The target is a DUF3846 domain-containing protein from Oscillospiraceae: MKVVIVEPNKPAYATEIGDDYKSIHDAVGGLIEPIYFLKEQGVVMVGNEEAKLLNMEGNRRFPEGIVAGPFIICGDNGEDFCSLTDEQCAKYVDMFSQPHTITQDEVEQDMKIEISFF

The starting binder was a 91-residue miniprotein: YHIKLSKEKFKKNAKRYKSALKARSKGGLGLKDEKLKELVIEVADKLLSMKSDKDMEKEVKEKFGKYSKLEFIRLVKKAIFLVELKILQAQ

Backbone model:
């Protein structure tokens, strides 16, 4: 499965990983968390559900908040995660080419939570 | 960052989340404490049956409110995951 890997303090890169749960789990360092910050249809970010509990570094800023710890970008065909196209790999490598500088204080401030049932 | 649950909105859009929830479900709850697992499952079952947003908020605060801020977030996210998974499986 072709993916883009985005790690704290590093430029993003394209690589191939297994499409099984263990491969994705190991790529993000734990229990996976789907993240819906990208607008492109058929693409998903997958991070670590417990990144902030595990004291992982801040990775990238989004309008929706800070993502901590490593995340991957992969395809989503509505049934399973799948490979990105080569064009998608190039797009997201470029989009995440520049690491963000994020302090631990900023990660902690970003954990201000509003829970909404509706 | 904002934790949300709308059971009706989720039901209408469940197809969008199917692959992600299927993949996430293979990880289980990620909890070692069996009593804590049972509590999360109990809360999820109650949230699934509740119709009032106010009652759901009260349930979560009552059952998880004694924990630290980070643990509270963790437990609420796991309970919501179970609610969503059960809604998806009932489709």
């Amino acid at each position: 499965m072709k993916v883009v890997i985005v790690e704290p303090n590093k430029p993003a890169y394209a690589t191939e990983i297994g499409d099984d749960y263990k491969s994705i789990h190991d790529a993000v360092g734990g229990l996976i968390e789907p993240i819906y910050f990208l607008k492109e249809q058929g693409v998903v970010m997958v991070g670590n559900e417990e990144a902030k509990l595990l004291n992982m570094e801040g990775n990238r800023r989004f309008p929706e908040g800070i993502v901590a710890g490593p995340f991957i970008i992969c395809g989503d065909n509505g049934e399973d995660f799948c490979s990105l196209t080569d064009e998608q790999c190039a797009k997201y490598v470029d989009m995440f080419s520049q690491p963000h500088t994020i302090t631990q204080d900023e990660v902690e401030q970003d954990m201000k939570i509003e829970i909404s049932f509706f | 960052y904002h934790i949300k649950l709308s059971k009706e909105k989720f039901k209408k859009n469940a197809k969008r989340y199917k692959s992600a929830l299927k993949a996430r479900s293979k990880g289980g709850l990620g909890l070692k404490d069996e009593k804590l697992k049972e509590l999360v499952i109990e809360v999820a079952d109650k949230l699934l049956s509740m119709k009032s947003d106010k009652d759901m908020e009260k349930e979560v605060k009552e059952k998880f409110g004694k924990y630290s801020k980070l643990e509270f977030i963790r437990l609420v996210k796991k309970a919501i995951f179970l609610v969503e998974l059960k809604i998806l499986q009932a489709q």

The binder met the target mainly through two helices. Helix 1 lay across target Y21, L31, I32, P34 and Y36 and reached the acidic loop from D76 to F81. Helix 4 faced target L53 and M111 and the acidic E33, E49 and E50. All structures and binding outcomes here were computed, and none was measured experimentally.

## Variant 1: G27L

Binder G27, in helix 1, only grazed target Y21 and L31. With leucine there, predicted affinity decreased sharply. L27 nestled against target Y21, H25, L31 and I32, which looked chemically suitable, so the contacts did not explain the loss.

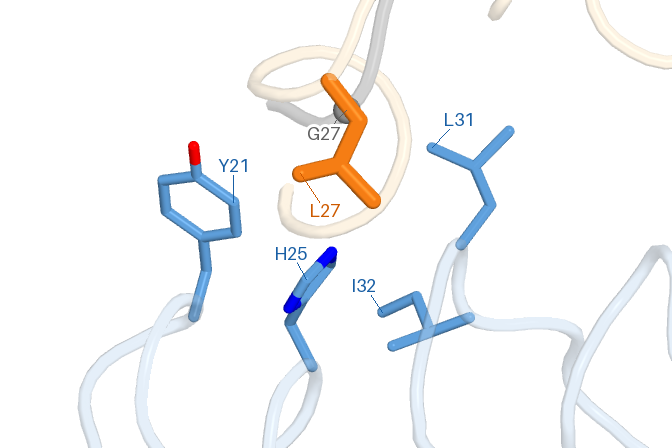
G27L beside target Y21, H25, L31 and I32, with the old residue in gray, the new in orange and the target's in blue. In every panel, a dashed line is a polar contact in that particular model; some don't hold up in repeat predictions, and the text doesn't count them.

## Variant 2: A20L and R24F

Binder A20 rested on target P34 and F81, while R24 lay along target L31 and I32 and formed a salt bridge with E49. The calculation strongly disfavored the pair and could not place the binder reliably. Crowding at position 20 or loss of the charge at 24 could have been responsible.

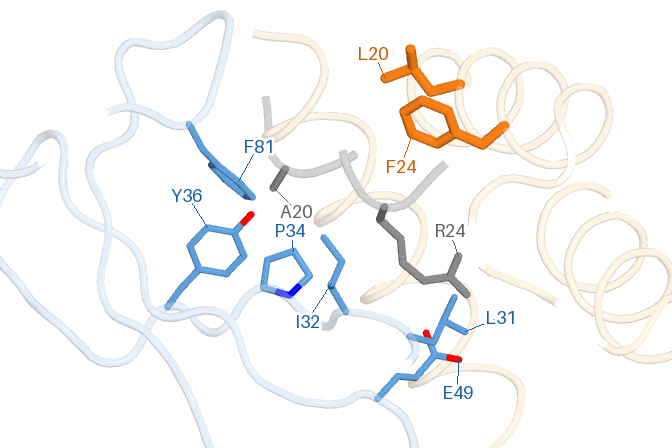
A20L and R24F, laid onto the earlier pose, with target L31, I32, P34, Y36, E49 and F81.

## Variant 3: H2K and G28A

These binder loop residues were peripheral, H2 brushing target E114 and G28 brushing target L31. Computed binding went down. K2 formed no salt bridge and A28 kept no regular contact. Glycine's backbone freedom may have suited the loop, though neither swap was tested alone.

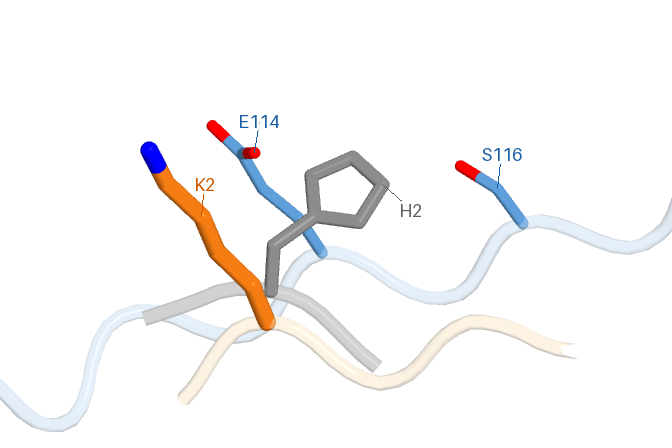
H2K near target E114 and S116.

## Variant 4: Y17N and L70K

Binder Y17 leaned on target Y36, and L70, in helix 4, touched target L53 and M111. The modelled interaction got stronger, and this became the running best.

N17 stayed against target Y36 and added a hydrogen bond to it. K70 kept leucine's contacts and hydrogen-bonded to target N55, since lysine offers a hydrocarbon stem with a polar tip. Binder S19 and K77 also gained hydrogen bonds to the target backbone. Adding polar bonds while preserving packing probably helped, but the credit could not be divided between the swaps.

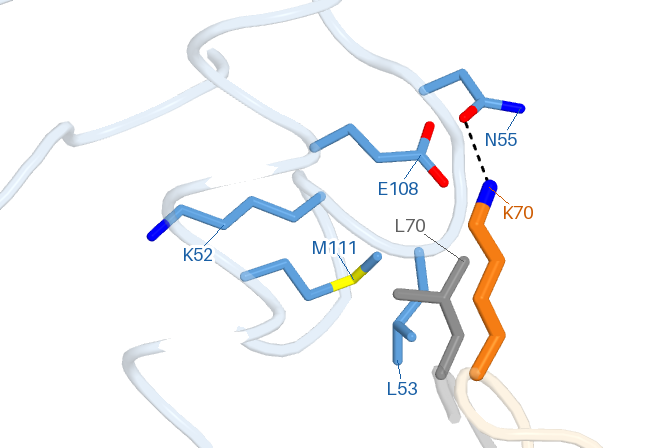
L70K among target K52, L53, N55, E108 and M111.

## Variant 5: I3V and V76A

In the running best, binder I3 and V76 both touched F118, the target's last residue. Predicted binding was reduced. The smaller side chains left F118 and only skimmed target I113, suggesting that this hydrophobic contact needed more bulk.

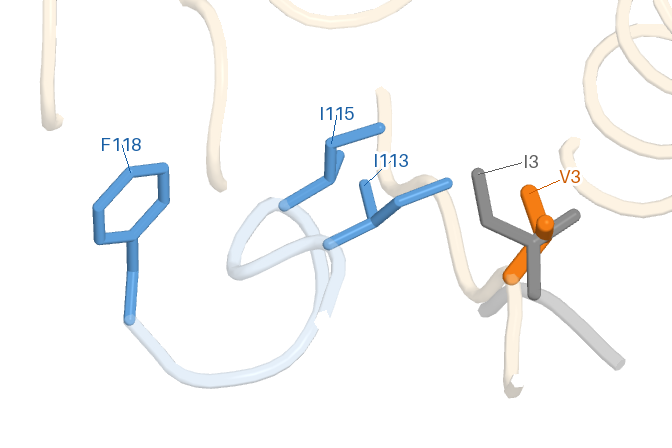
I3V with target I113, I115 and F118.

## Variant 6: R24H and G30Y

Binder R24 spanned target L31, I32 and E49, while G30 lightly touched target L31 and E50. Computed binding went down steeply. H24 made only glancing contacts, Y30 added little, and binder K78 lost its salt bridge to target E50. Histidine, shorter and mostly neutral, was probably a poor substitute for arginine, although the tyrosine may have contributed.

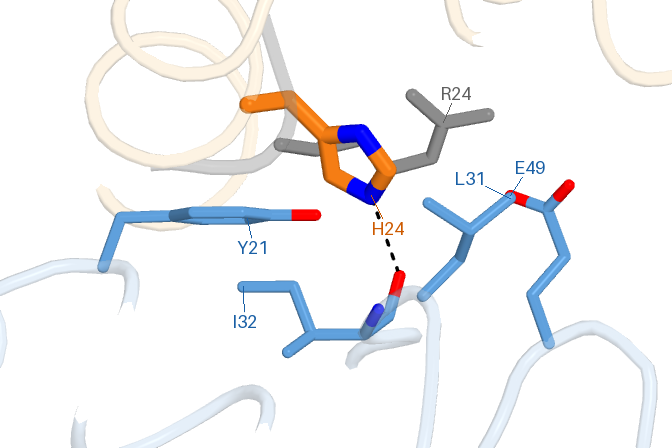
R24H near target Y21, L31, I32 and E49.

## Variant 7: K18R and R24V

Binder K18 lay against target E79 in a salt bridge, and R24 again held target L31, I32 and E49. The modelled interaction got much weaker. R18 reproduced the lysine's contacts, whereas V24 touched target Y21 and I32 but gave up L31 and the bridge to E49. That made position 24 the likelier cause.

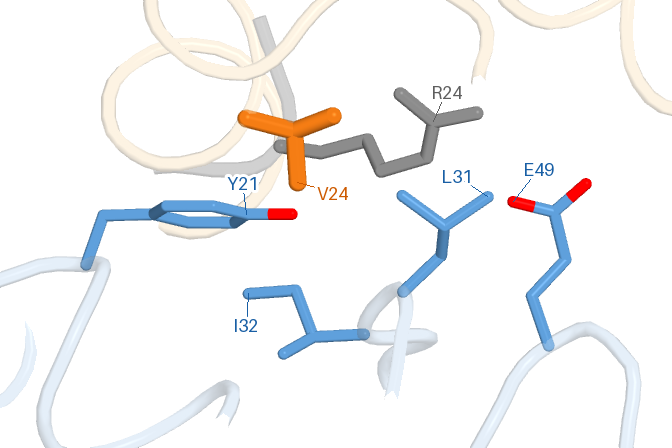
R24V with target Y21, L31, I32 and E49.

## Variant 8: R74Q and I80R

In helix 4, binder R74 rested on target L53, and I80 on target F118. Predicted binding was essentially unchanged, and the running best stayed. Q74 kept L53, touched target E50 and hydrogen-bonded to the backbone of target E49. R80 left F118 and merely brushed target E33. Either both swaps mattered little or their effects cancelled.

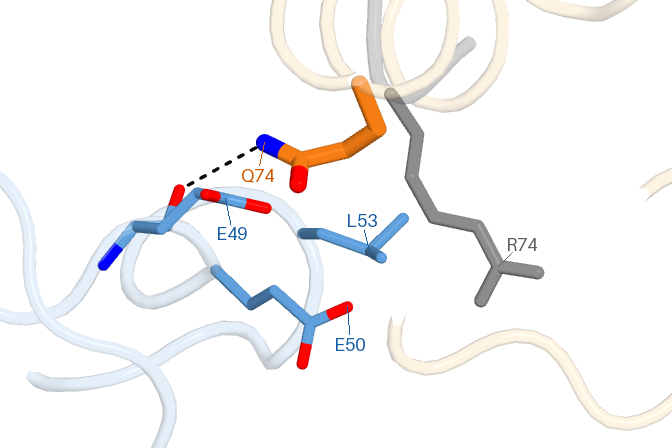
R74Q beside target E49, E50 and L53.

## Variant 9: R16K and S19D

Binder R16 lay against target Y36. S19 sat on target D80 and F81, hydrogen-bonding to D76 and to the backbone of E79 and D80. The pair was heavily disfavored by the calculation.

D19 still bonded to the loop's backbone but brought a negative charge close to target D76, and binder K22 lost its salt bridge to target D80. K16 scarcely reached Y36. Repulsion and lost packing may both have counted.

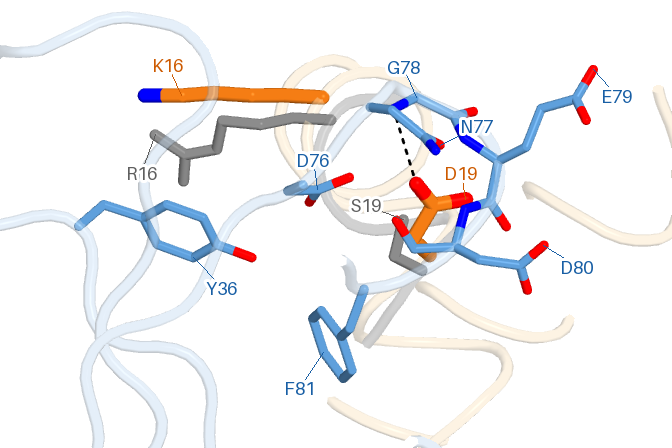
S19D and R16K with target Y36 and the loop from D76 to F81.

## Variant 10: R16L and G28M

Binder R16 touched target Y36, and G28 lay at the edge of target L31. Predicted affinity decreased greatly. Neither new side chain found a lasting partner, and binder R24 came away from L31. The added hydrophobic surface apparently bought nothing to offset these losses.

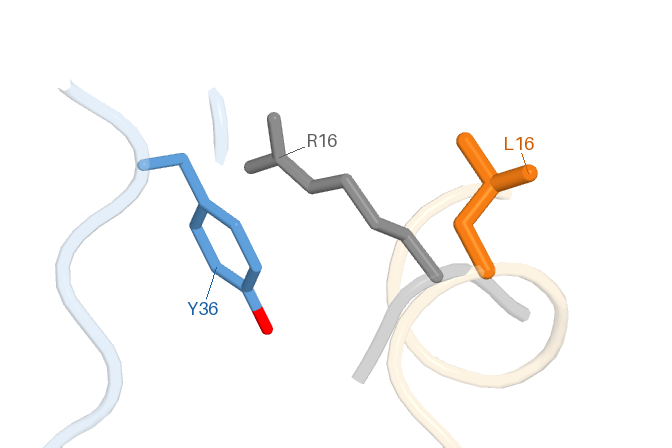
R16L near target Y36.

## Variant 11: K26I and R74D

Binder K26 leaned on target Y21, and R74 on target L53. Computed binding held about level, so neither swap was kept. Both contacts survived, and binder K70 gained one with target E108. D74 sat near the like charges of target E49 and E50 with no evident net cost, suggesting a tolerant position, unless I26 compensated.

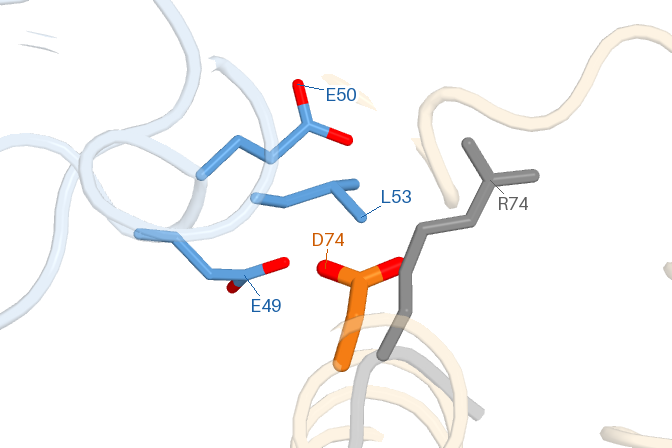
R74D beside target E49, E50 and L53.

## Variant 12: G27L

This swap was now made in a binder carrying N17 and K70, where G27 still only grazed target Y21 and L31. Predicted affinity increased, giving a new running best.

L27 lay against target Y21, H25, L31 and I32, a largely aromatic and aliphatic patch, while binder A20 lost touch with target F81. Covering that patch plausibly helped. Yet leucine had reached the same residues in variant 1, so its value evidently depended on the rest of the binder, in a way the contacts did not reveal.

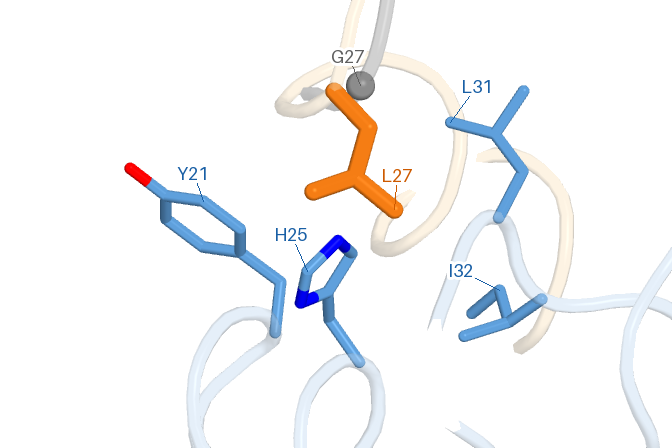
G27L against target Y21, H25, L31 and I32.

## Variant 13: K26R and K77A

Binder K26 touched target Y21, while K77 formed a salt bridge with target E33 and a hydrogen bond to the backbone of target E49. The modelled interaction became far weaker. R26 kept its contact, but A77 had no stable partner, so losing the lysine's polar bonds was the likelier explanation.

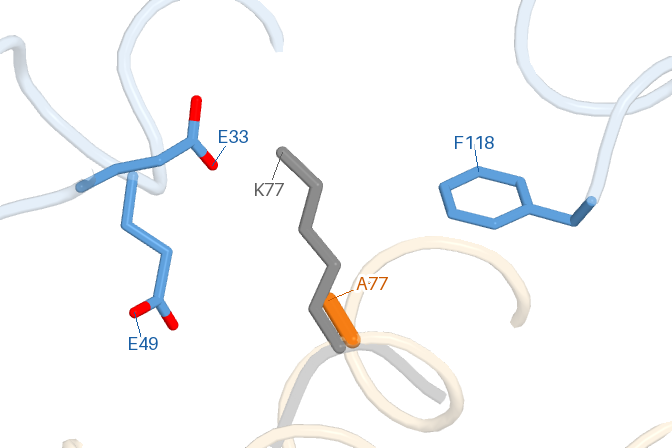
K77A with target E33, E49 and F118.

## Variant 14: R16N

Binder R16, lying against target Y36, was swapped alone. Predicted binding was reduced. N16 made no consistent contact with the target. Like lysine and leucine before it, asparagine failed to hold Y36, perhaps because arginine's long reach and flat, charged end suit an aromatic ring.

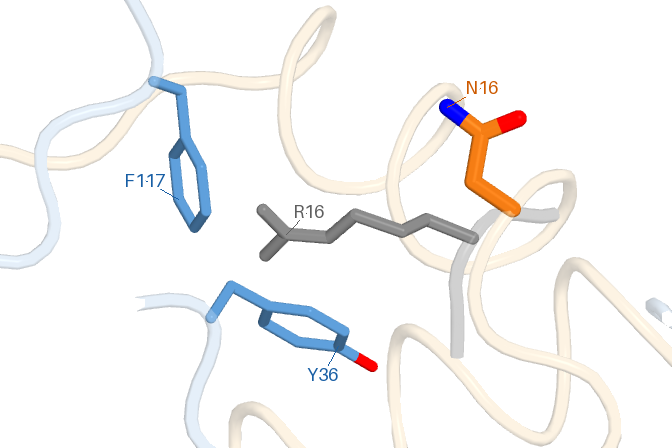
R16N near target Y36 and F117.

## Variant 15: L27S and K77R

Binder L27 covered target Y21, H25, L31 and I32, and K77 linked target E33 with the backbone of E49. Computed binding went down. S27 traded its packing for a hydrogen bond to Y21. R77 kept the E33 bridge and reached target E114 and F118, but lost E49. Other new contacts with F118 apparently did not make up for uncovering the patch, losing the backbone bond, or both.

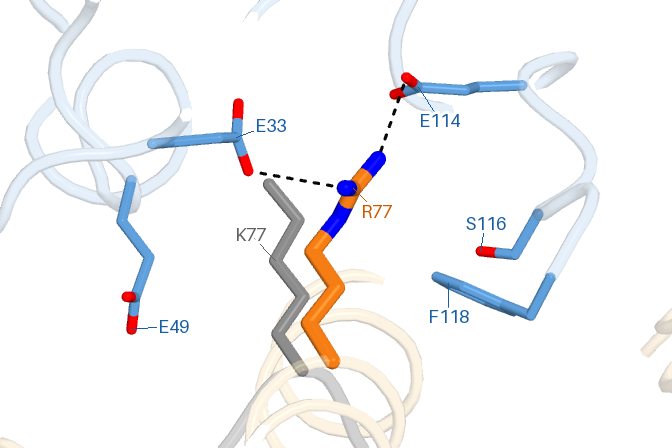
K77R among target E33, E49, E114, S116 and F118.

## Variant 16: S19P and L27M

Binder S19 hydrogen-bonded into the target's acidic loop, and L27 occupied the patch around target Y21 and L31. The calculation favored this pair, which became the running best.

P19 gave up serine's hydrogen bonds and fitted against target G78, E79, D80 and F81. M27 kept all of leucine's partners. Proline's uncharged ring may have matched the loop's shape, or flexible methionine may have settled better into the patch; the two effects were not separated.

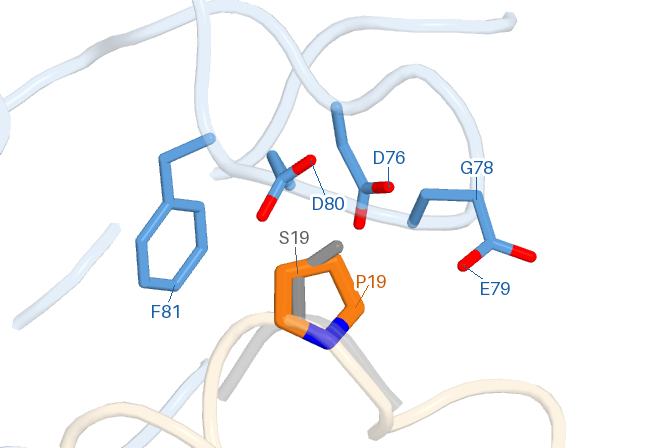
S19P against target D76, G78, E79, D80 and F81.

## The final design

The best design overall was variant 16, carrying Y17N, S19P, G27M and L70K: YHIKLSKEKFKKNAKRNKPALKARSKMGLGLKDEKLKELVIEVADKLLSMKSDKDMEKEVKEKFGKYSKKEFIRLVKKAIFLVELKILQAQ

Its predicted binding was greatly improved over the start, and its interface was modelled with confidence.

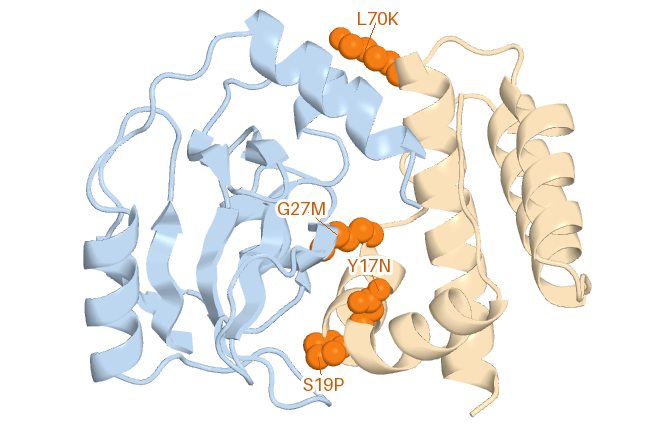
The final complex, with the target pale blue, the binder pale orange and side chains that differ from the start as orange spheres.

## What this target wants

The predictions favor long, positive side chains facing the target's acids: binder R24 at E49, K77 at E33, K18 and K22 at E79 and D80, and K78 at E49 and E50. The evidence is best for R24 and K77, though their replacements always came with another swap. Binder position 16 does best with arginine against target Y36.

Alongside N17 at target Y36 and K70 at target L53, N55, E108 and M111, the predictions favor leucine or methionine at binder position 27, covering target Y21, H25, L31 and I32. A small, uncharged serine or proline suits binder position 19, while positions 26 and 74 appear more forgiving.

The predictions argue against an acid at binder position 19, against replacing R16, R24 or K77, and, less firmly, against shrinking I3 and V76 or replacing G28. They also show that a swap disfavored in one background can be favored in another.